The surface we are looking at belongs to a bacterial MepB domain containing protein. It is built mostly from strands and loops, with aromatic side chains lying among lysines and arginines, and the binder covering it is a nanobody. Numbering runs sequentially along each chain, without an antibody scheme.

Here is the target: MSPTLERIQTKLYGPSGLILSHYENEKEGRIYEACQFYLNEARIICRTAKITPKKIGQFVTFWNRNSVGVTQPFSYADAFDFYVINVAKGEQLGQFVIPKTVGISKGLIATDSKAGKRGFRVYPPWDCPTSNQAKRTQLWQLNYFIPVAEVVDTELVNALYS

And here is the starting nanobody: EVQLVESGGGLVQPGGSLTLSCAASGSISDILYMAWYRQAPGKKRELVAGIYFEDYTDYADSVKGRFTISRDNAKNSVYLQMNSLRAEDTAVYYCAVELEDDDLPIHWGQGTLVTVSS

Structure prediction before any mutation:
């Protein structure tokens, strides 16, 4: 388990009564600390986003391989409940908890009519994007954001994971 | 306003090798995915190889072990090393890029012809 996810378990999941189980590192996607696990009954696909040098925000990938070994976005038919994205900058730490239904509506997760995305950018509150598209993206993403601070809002944590 | 310039196509004997190159220029946001597709006469365009923002590569089963994709992010360029070429590799090869912008379509090059013939 990555140091970032160990901090998240200690700071967020433990105090909120969320029991992490069935932890599995993914074979690929190690640059984004790709893993999967359960929080109580919820199935989680987890990543840690990366800061990139030329653009504001943080980049992350979510993909698996189809039956012929080609990468593809996760689809509505795949068994999971949440995309979970850990973000950090300096001493700032936080987590996006994106329900599968929201990932579908925002075009991140594939359906029969939408292709989905293998990668996208997230904007925690400490990043200040300048383009209108990035600002609109940050606005909806922040509805699913949990700051990891000295005092953690366990009601928020349980609300987003419900 | 992305422009893709492809090169390296040509005529080659079976068992031979070619390197395809593609350089992206113009108004470029971050390039997330760079790929080579091919289209033989009477067939649909198919993915040959792709390389997503470092560490992730895709290969069609028919080219695994023979072709290698790589990219140079400083030059916004993608390369396809094609070894052990076969007649069925004959096609027009297209460079393709996906930019970080969520709603933009895949950007395509004009294509470069590869002919594998004795």
């Amino acid at each position: 388990m990555s140091p970032t996810l160990e901090r998240i378990q200690t700071k967020l999941y433990g105090p909120s009564g969320l029991i992490l189980s069935h932890y599995e590192n993914e074979k690929e996607g190690r640059i984004y600390e790709a893993c999967q696990f359960y929080l109580n009954e919820a199935r989680i696909i987890c990543r840690t986003a990366k800061i990139t040098p030329k653009k504001i925000g943080q980049f992350v990938t979510f993909w698996n391989r189809n039956s012929v070994g080609v990468t593809q976005p996760f689809s509505y038919a795949d068994a999971f409940d949440f995309y979970v994205i850990n973000v950090a900058k300096g001493e700032q730490l936080g987590q996006f908890v994106i329900p599968k239904t929201v990932g579908i509506s925002k075009g991140l997760i594939a359906t029969d009519s939408k292709a989905g995305k293998r990668g996208f950018r997230v904007y925690p509150p400490w990043d200040c994007p300048t383009s209108n598209q990035a600002k609109r993206t940050q606005l909806w993403q922040l509805n699913y954001f949990i700051p990891v601070a000295e005092v953690v809002d366990t009601e928020l944590v349980n609300a987003l994971y419900s | 306003e992305v422009q893709l310039v492809e090169s390296g196509g040509g005529l080659v004997q079976p068992g031979g090798s070619l390197t395809l190159s593609c350089a992206a220029s113009g108004s470029i946001s971050d390039i997330l995915y760079m790929a080579w597709y091919r289209q033989a006469p009477g067939k649909k365009r198919e993915l040959v190889a792709g390389i997503y923002f470092e560490d992730y590569t895709d290969y069609a089963d028919s080219v695994k072990g023979r072709f290698t994709i790589s990219r140079d992010n400083a030059k916004n360029s993608v390369y396809l090393q094609m070894n052990s070429l076969r007649a069925e590799d004959t096609a027009v090869y297209y460079c393709a890029v996906e930019l970080e912008d969520d709603d933009l379509p895949i950007h395509w090059g004009q294509g470069t012809l590869v002919t594998v013939s004795s």

Every structure and outcome you will meet was computed, and none was measured at the bench.

At the outset, the binder's L32, Y52 and F53 gathered around target F59, and its Y56 lay against target W63. Its acidic D58, E98, E100 and D102 formed salt bridges with the target's basic residues. Each candidate added a pair of mutations to the best design so far, which I will call the parent sequence.

We begin with L32D in CDR1 and Y52S in CDR2. This candidate's predicted engagement with the target remained about steady. Both original side chains had rested on target F59, and the tyrosine also reached T61, R118 and the G119 backbone. The variant could not be placed reliably, so the contacts cannot explain this tolerance. Neither mutation was kept.

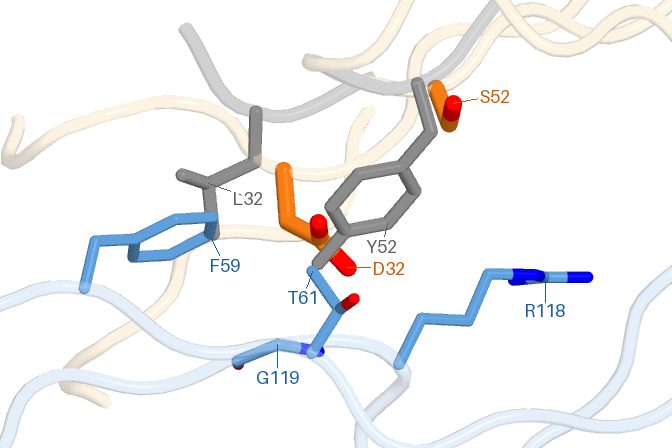
L32D and Y52S are shown with old side chains in gray, new ones in orange, and target F59, T61, R118 and G119 in blue. Each close-up shows one of several predicted models, with close polar atoms joined by dashes; the text counts only contacts that most of the models share.

With D30Y in CDR1 and Y59R in CDR2 introduced, the predicted affinity fell. Binder D30 had only grazed target K55 and R121, and binder Y59 had grazed target V70. No dependable pose emerged, but both mutations made the binder more positive, which may suit this basic surface poorly.

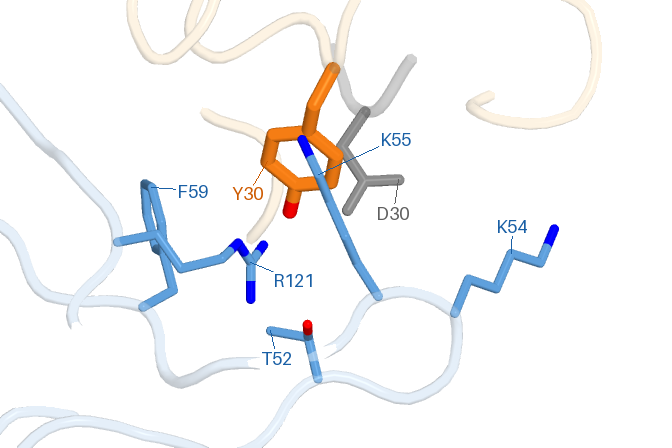
D30Y is shown with target T52, K54, K55, F59 and R121.

With F53G and T57N, both in CDR2, the computed affinity stayed roughly where it was. The ring had lain against target T52 and F59, and the threonine's backbone had hydrogen-bonded to target R65. Neither position held a steady contact afterward, but the binder shifted, perhaps compensating. The parent sequence was unchanged.

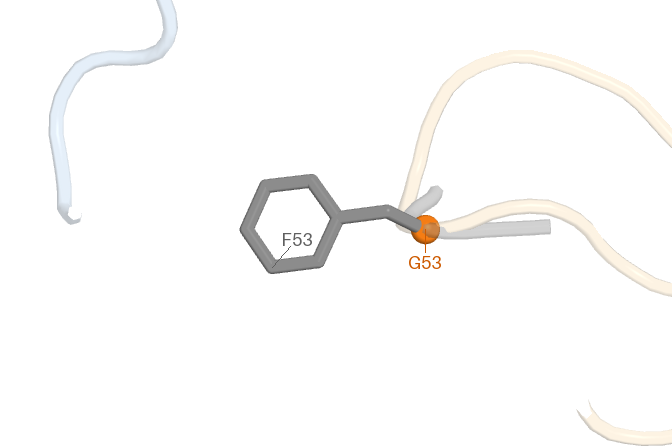
F53G is shown with the old binder laid onto the new pose and no target residue near enough to draw.

It seemed that L32K and, in CDR3, D101R were unfavorable to predicted binding. The leucine had rested on target F59, and the aspartate had brushed target K55 and Q133. The new pose was uncertain, though repulsion between the added positive charges and the target's own is plausible.

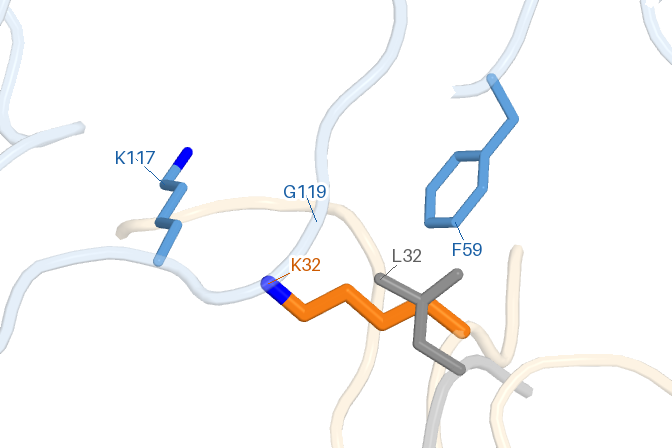
L32K is shown with target F59, K117 and G119.

In terms of modelled binding, S29D in CDR1 and E54D in CDR2 made the binder far superior to the parent sequence. Position 29 had no stable contact before or after, and the shorter acid at 54 merely traded a light touch on target I31 for one on Y32. Elsewhere, binder L32 gained packing on target G119, and binder Y52 gained packing on target W63 and a hydrogen bond to T71, while binder E100 stopped packing against target K55. The benefit may have come indirectly, from better seating of the loops. Both mutations were carried forward.

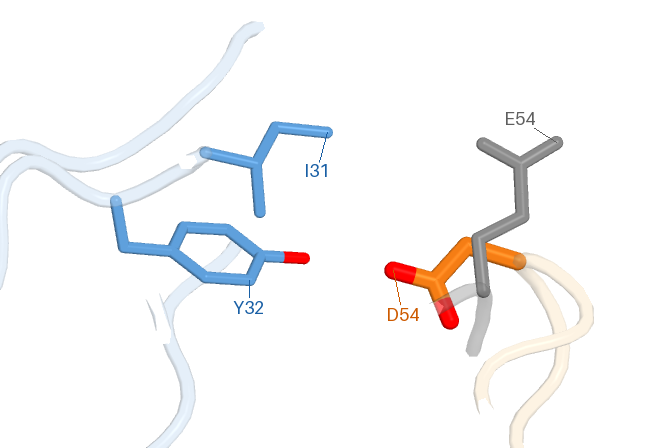
E54D is shown with target I31 and Y32.

The binder was next altered by L32F and, in CDR2, D58E. Its predicted grip was greatly loosened. The leucine had fitted against target F59 and G119. The aspartate had lain against target V70 and T71, hydrogen-bonding to both the backbone and side chain of T71. No clear pose remained, and either larger side chain could have spoiled a close fit.

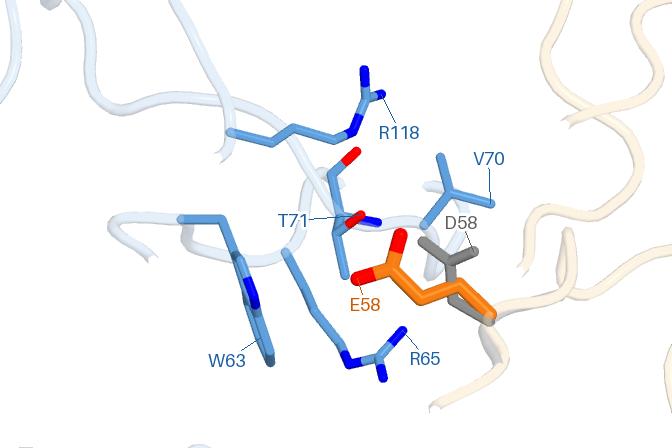
D58E is laid onto the earlier pose, with target W63, R65, V70, T71 and R118.

For the candidate carrying E98M and D101W in CDR3, predicted engagement faded sharply. Binder E98 had formed a salt bridge with target R118, and binder D101 with target K55. Uncharged replacements cannot make those pairs, which may be why no convincing pose was found.

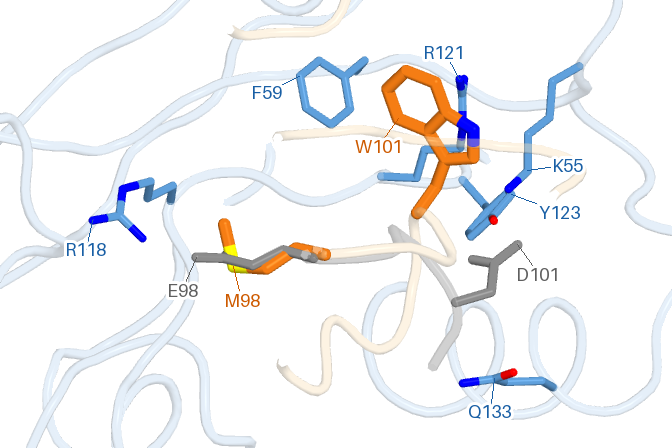
E98M and D101W are laid onto the earlier pose, with target residues including K55 and R118.

With Y52L and, in CDR3, D102N introduced, the computed affinity fell. Leucine kept the tyrosine's packing on target W63 and R118 but had no hydroxyl to bond with T71. Position 102 made only glancing contacts either way. Binder Y56 also exchanged hydrogen bonds to target E28 and R65 for one to the G29 backbone. The altered bonding or the lost negative charge could have been responsible.

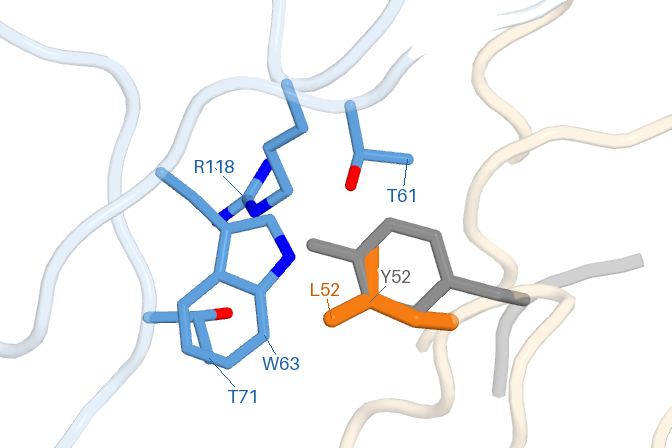
Y52L is shown with target T61, W63, T71 and R118.

With Y56N and D58E, both in CDR2, the predicted affinity dropped steeply. The tyrosine had leaned on target W63 and hydrogen-bonded to E28 and R65, while the aspartate held target T71. The variant had no trustworthy pose. Asparagine was perhaps too short for the first job, and glutamate too long for the second.

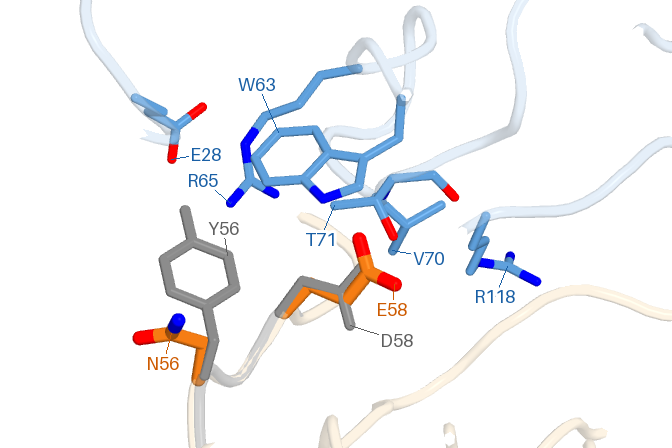
Y56N and D58E are laid onto the earlier pose, with target residues including E28, W63, R65 and T71.

Placed in the parent sequence, D58W and the CDR3 mutation E100Y seemed strongly unfavorable to modelled binding. Bulky rings replaced the aspartate bonded to target T71 and a glutamate that had bridged target K55 and R121 while touching F59. The pose became uncertain, and either the added bulk or the missing charges might explain it.

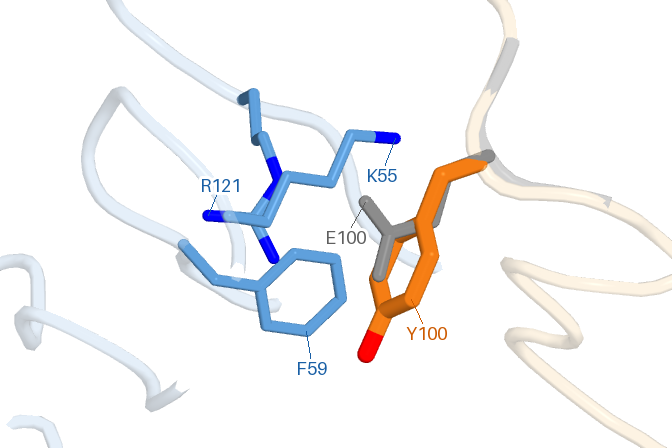
E100Y is laid onto the earlier pose, with target K55, F59 and R121.

In terms of predicted binding, L32V and D101Y left the binder on par with the parent sequence. Valine preserved the leucine's contacts with target F59 and G119. Tyrosine gave up a salt bridge to target K55 but hydrogen-bonded to Y123 and lay against Q133, apparently an even trade. The pair was not retained.

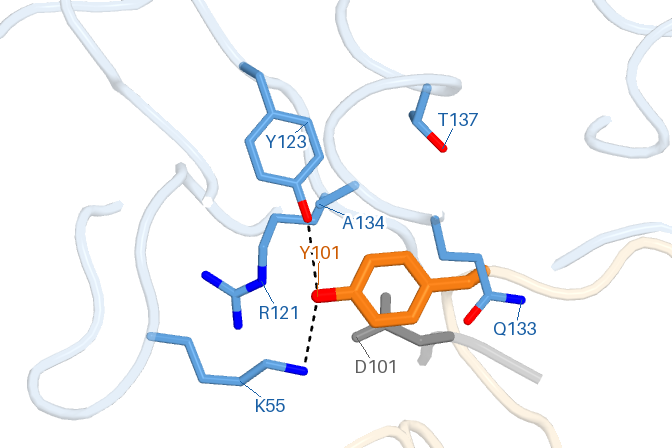
D101Y is shown with target residues including K55, Y123 and Q133.

The binder was then altered by Y33E in CDR1 together with Y52E. Its expected grip was much weaker. Both tyrosines had pressed against target R118, and Y52 also met target W63 and T71. Acids beside an arginine might look attractive, but no reliable pose resulted, suggesting that charge could not stand in for the packing of these rings.

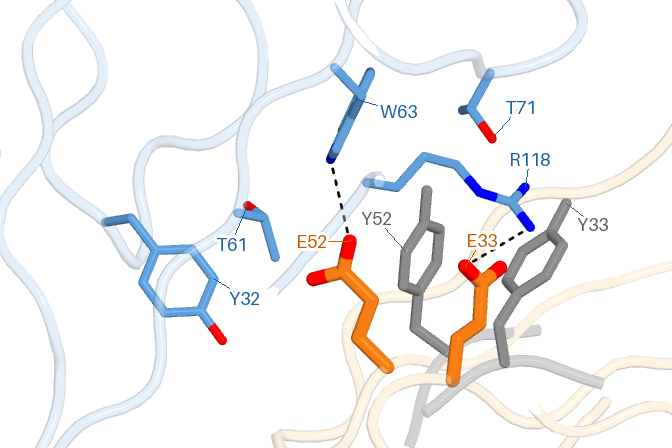
Y33E and Y52E are shown with target Y32, T61, W63, T71 and R118.

For the Y33I and Y56S candidate, computed engagement faded severely. Isoleucine scarcely reached target R118, and serine kept none of the tyrosine's contacts with target E28, W63 and R65. Binder Y52 also left target W63, T71 and R118 for F59. I would infer that these tyrosines helped hold one another in place.

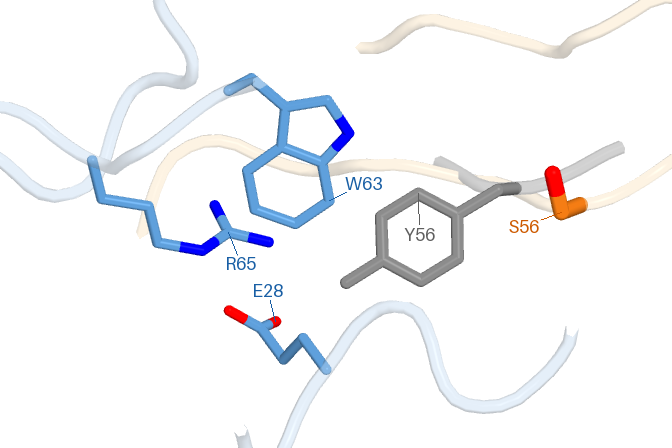
Y56S is shown with target E28, W63 and R65.

With Y52T and E100M introduced, the predicted affinity rose. Threonine gave up the tyrosine's reach to target W63 and R118, and packed against T71 instead of hydrogen-bonding to it. Methionine lost the salt bridges to target K55 and R121, but its flexible, nonpolar chain lay along F120 and R121, and its backbone bonded to K117. Meanwhile binder D29 and D30 gained salt bridges to target K55 and R121, respectively. CDR1 seemed to take over the charge pairing, with the gains outweighing some hydrogen bonds lost by binder Y56 and D61. Neither mutation can be credited alone, and both entered the parent sequence.

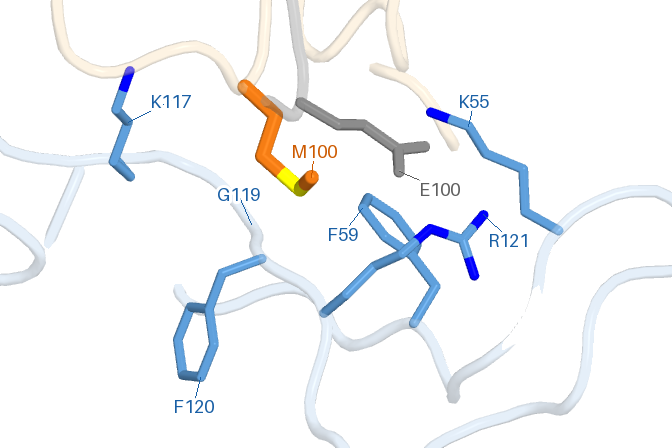
E100M is shown with target K55, F59, K117, G119, F120 and R121.

With D30T and, in CDR3, L99Y, the modelled affinity fell a long way. Position 99 only brushed target K117 before and after. Threonine, however, lost the aspartate's salt bridges to target K55 and R121, and binder D29 lost its own to K55. That suggests the acidic pair in CDR1 had become important.

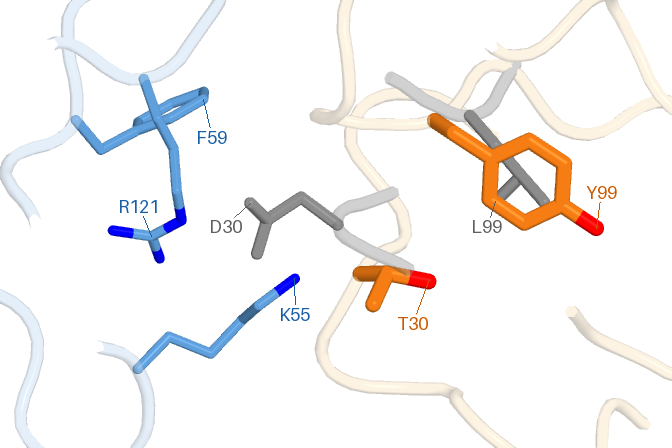
D30T and L99Y are shown with target K55, F59 and R121.

It seemed that Y56T and D58N were highly unfavorable to predicted binding. The tyrosine had covered target E28, G29 and W63, and the aspartate had paired with target R65 while bonding to T71. The candidate could not be positioned with confidence. Losing the ring, the charge or both probably mattered.

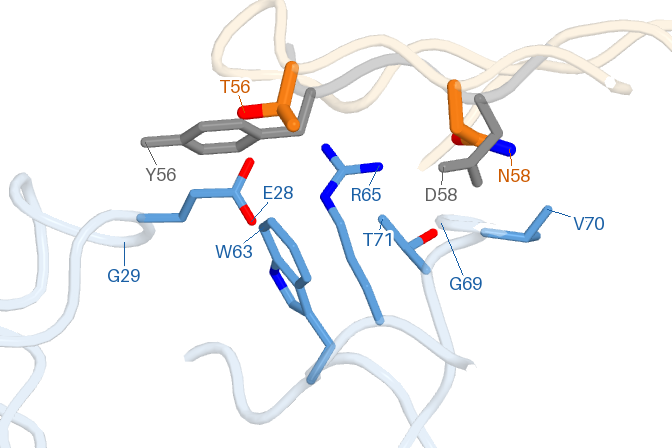
Y56T and D58N are shown with target residues including G29, W63, R65 and T71.

In terms of computed binding, L99W and D102F made the binder far inferior to the parent sequence. Position 99 went from grazing target K117 to a backbone hydrogen bond with it, and the phenylalanine found target L108, F120, T137 and W140. But the salt bridge from binder D102 to K117 disappeared, as did contacts of binder D29, T52 and D54 with target K55, T71 and Y32, respectively. The new CDR3 packing may have pulled the other loops out of place.

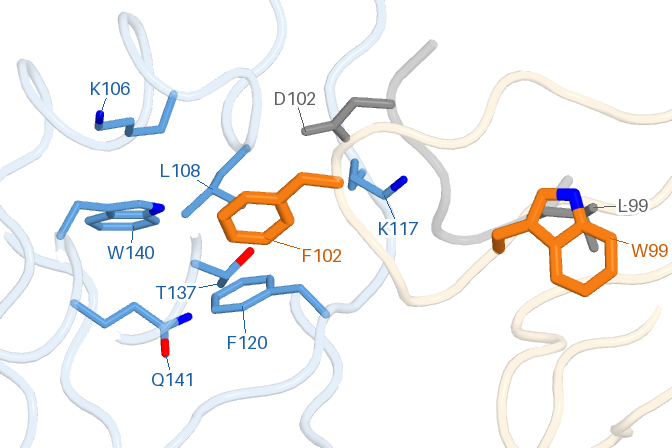
L99W and D102F are shown with target residues including L108, K117, F120, T137 and W140.

The binder was altered by D29N and F53Y. Its predicted grip was kept about as it was. Tyrosine sat on target F59 as phenylalanine had, while asparagine lost the salt bridge to target K55 and only skimmed K55 and Q133. That particular bridge may therefore have been dispensable. Neither mutation was adopted.

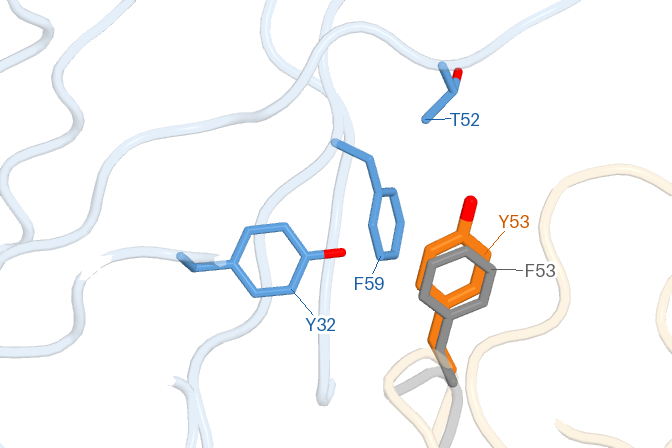
F53Y is shown with target Y32, T52 and F59.

The best design overall thus carried S29D, Y52T, E54D and E100M. It was predicted to bind far better than the starting nanobody, with moderate confidence in the modelled interface.

Here is its sequence: EVQLVESGGGLVQPGGSLTLSCAASGSIDDILYMAWYRQAPGKKRELVAGITFDDYTDYADSVKGRFTISRDNAKNSVYLQMNSLRAEDTAVYYCAVELMDDDLPIHWGQGTLVTVSS

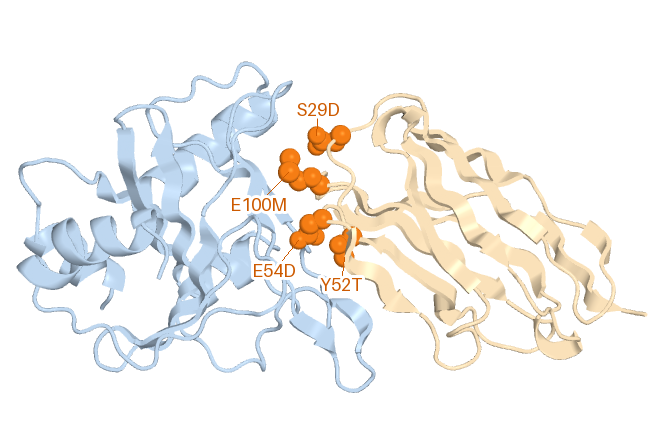
The whole final complex is shown with the target in pale blue, the binder in pale orange and the mutated side chains as orange spheres.

So what does this target want? Because mutations came in pairs, preferences at single positions remain inferences. The predictions favored acids facing its basic residues: binder D30, accompanied by D29, at the target's K55 and R121 patch, binder E98 at target R118, and binder D102 at target K117. They favored aspartate at binder position 58, against target R65 and T71, and every candidate that replaced it fared far worse, even with glutamate or asparagine.

For packing, they favored binder tyrosines at 33 and 56, against target R118 and W63, and accepted leucine or valine at 32 against target F59, while binder position 53 was forgiving. Aspartate at 54 was favored together with aspartate at 29, and threonine at 52 together with methionine at 100. They argued against adding positive charge, shrinking the tyrosines at 33 and 56, or gaining bulky hydrophobic contacts at the expense of the salt bridges and packing that the loops already had.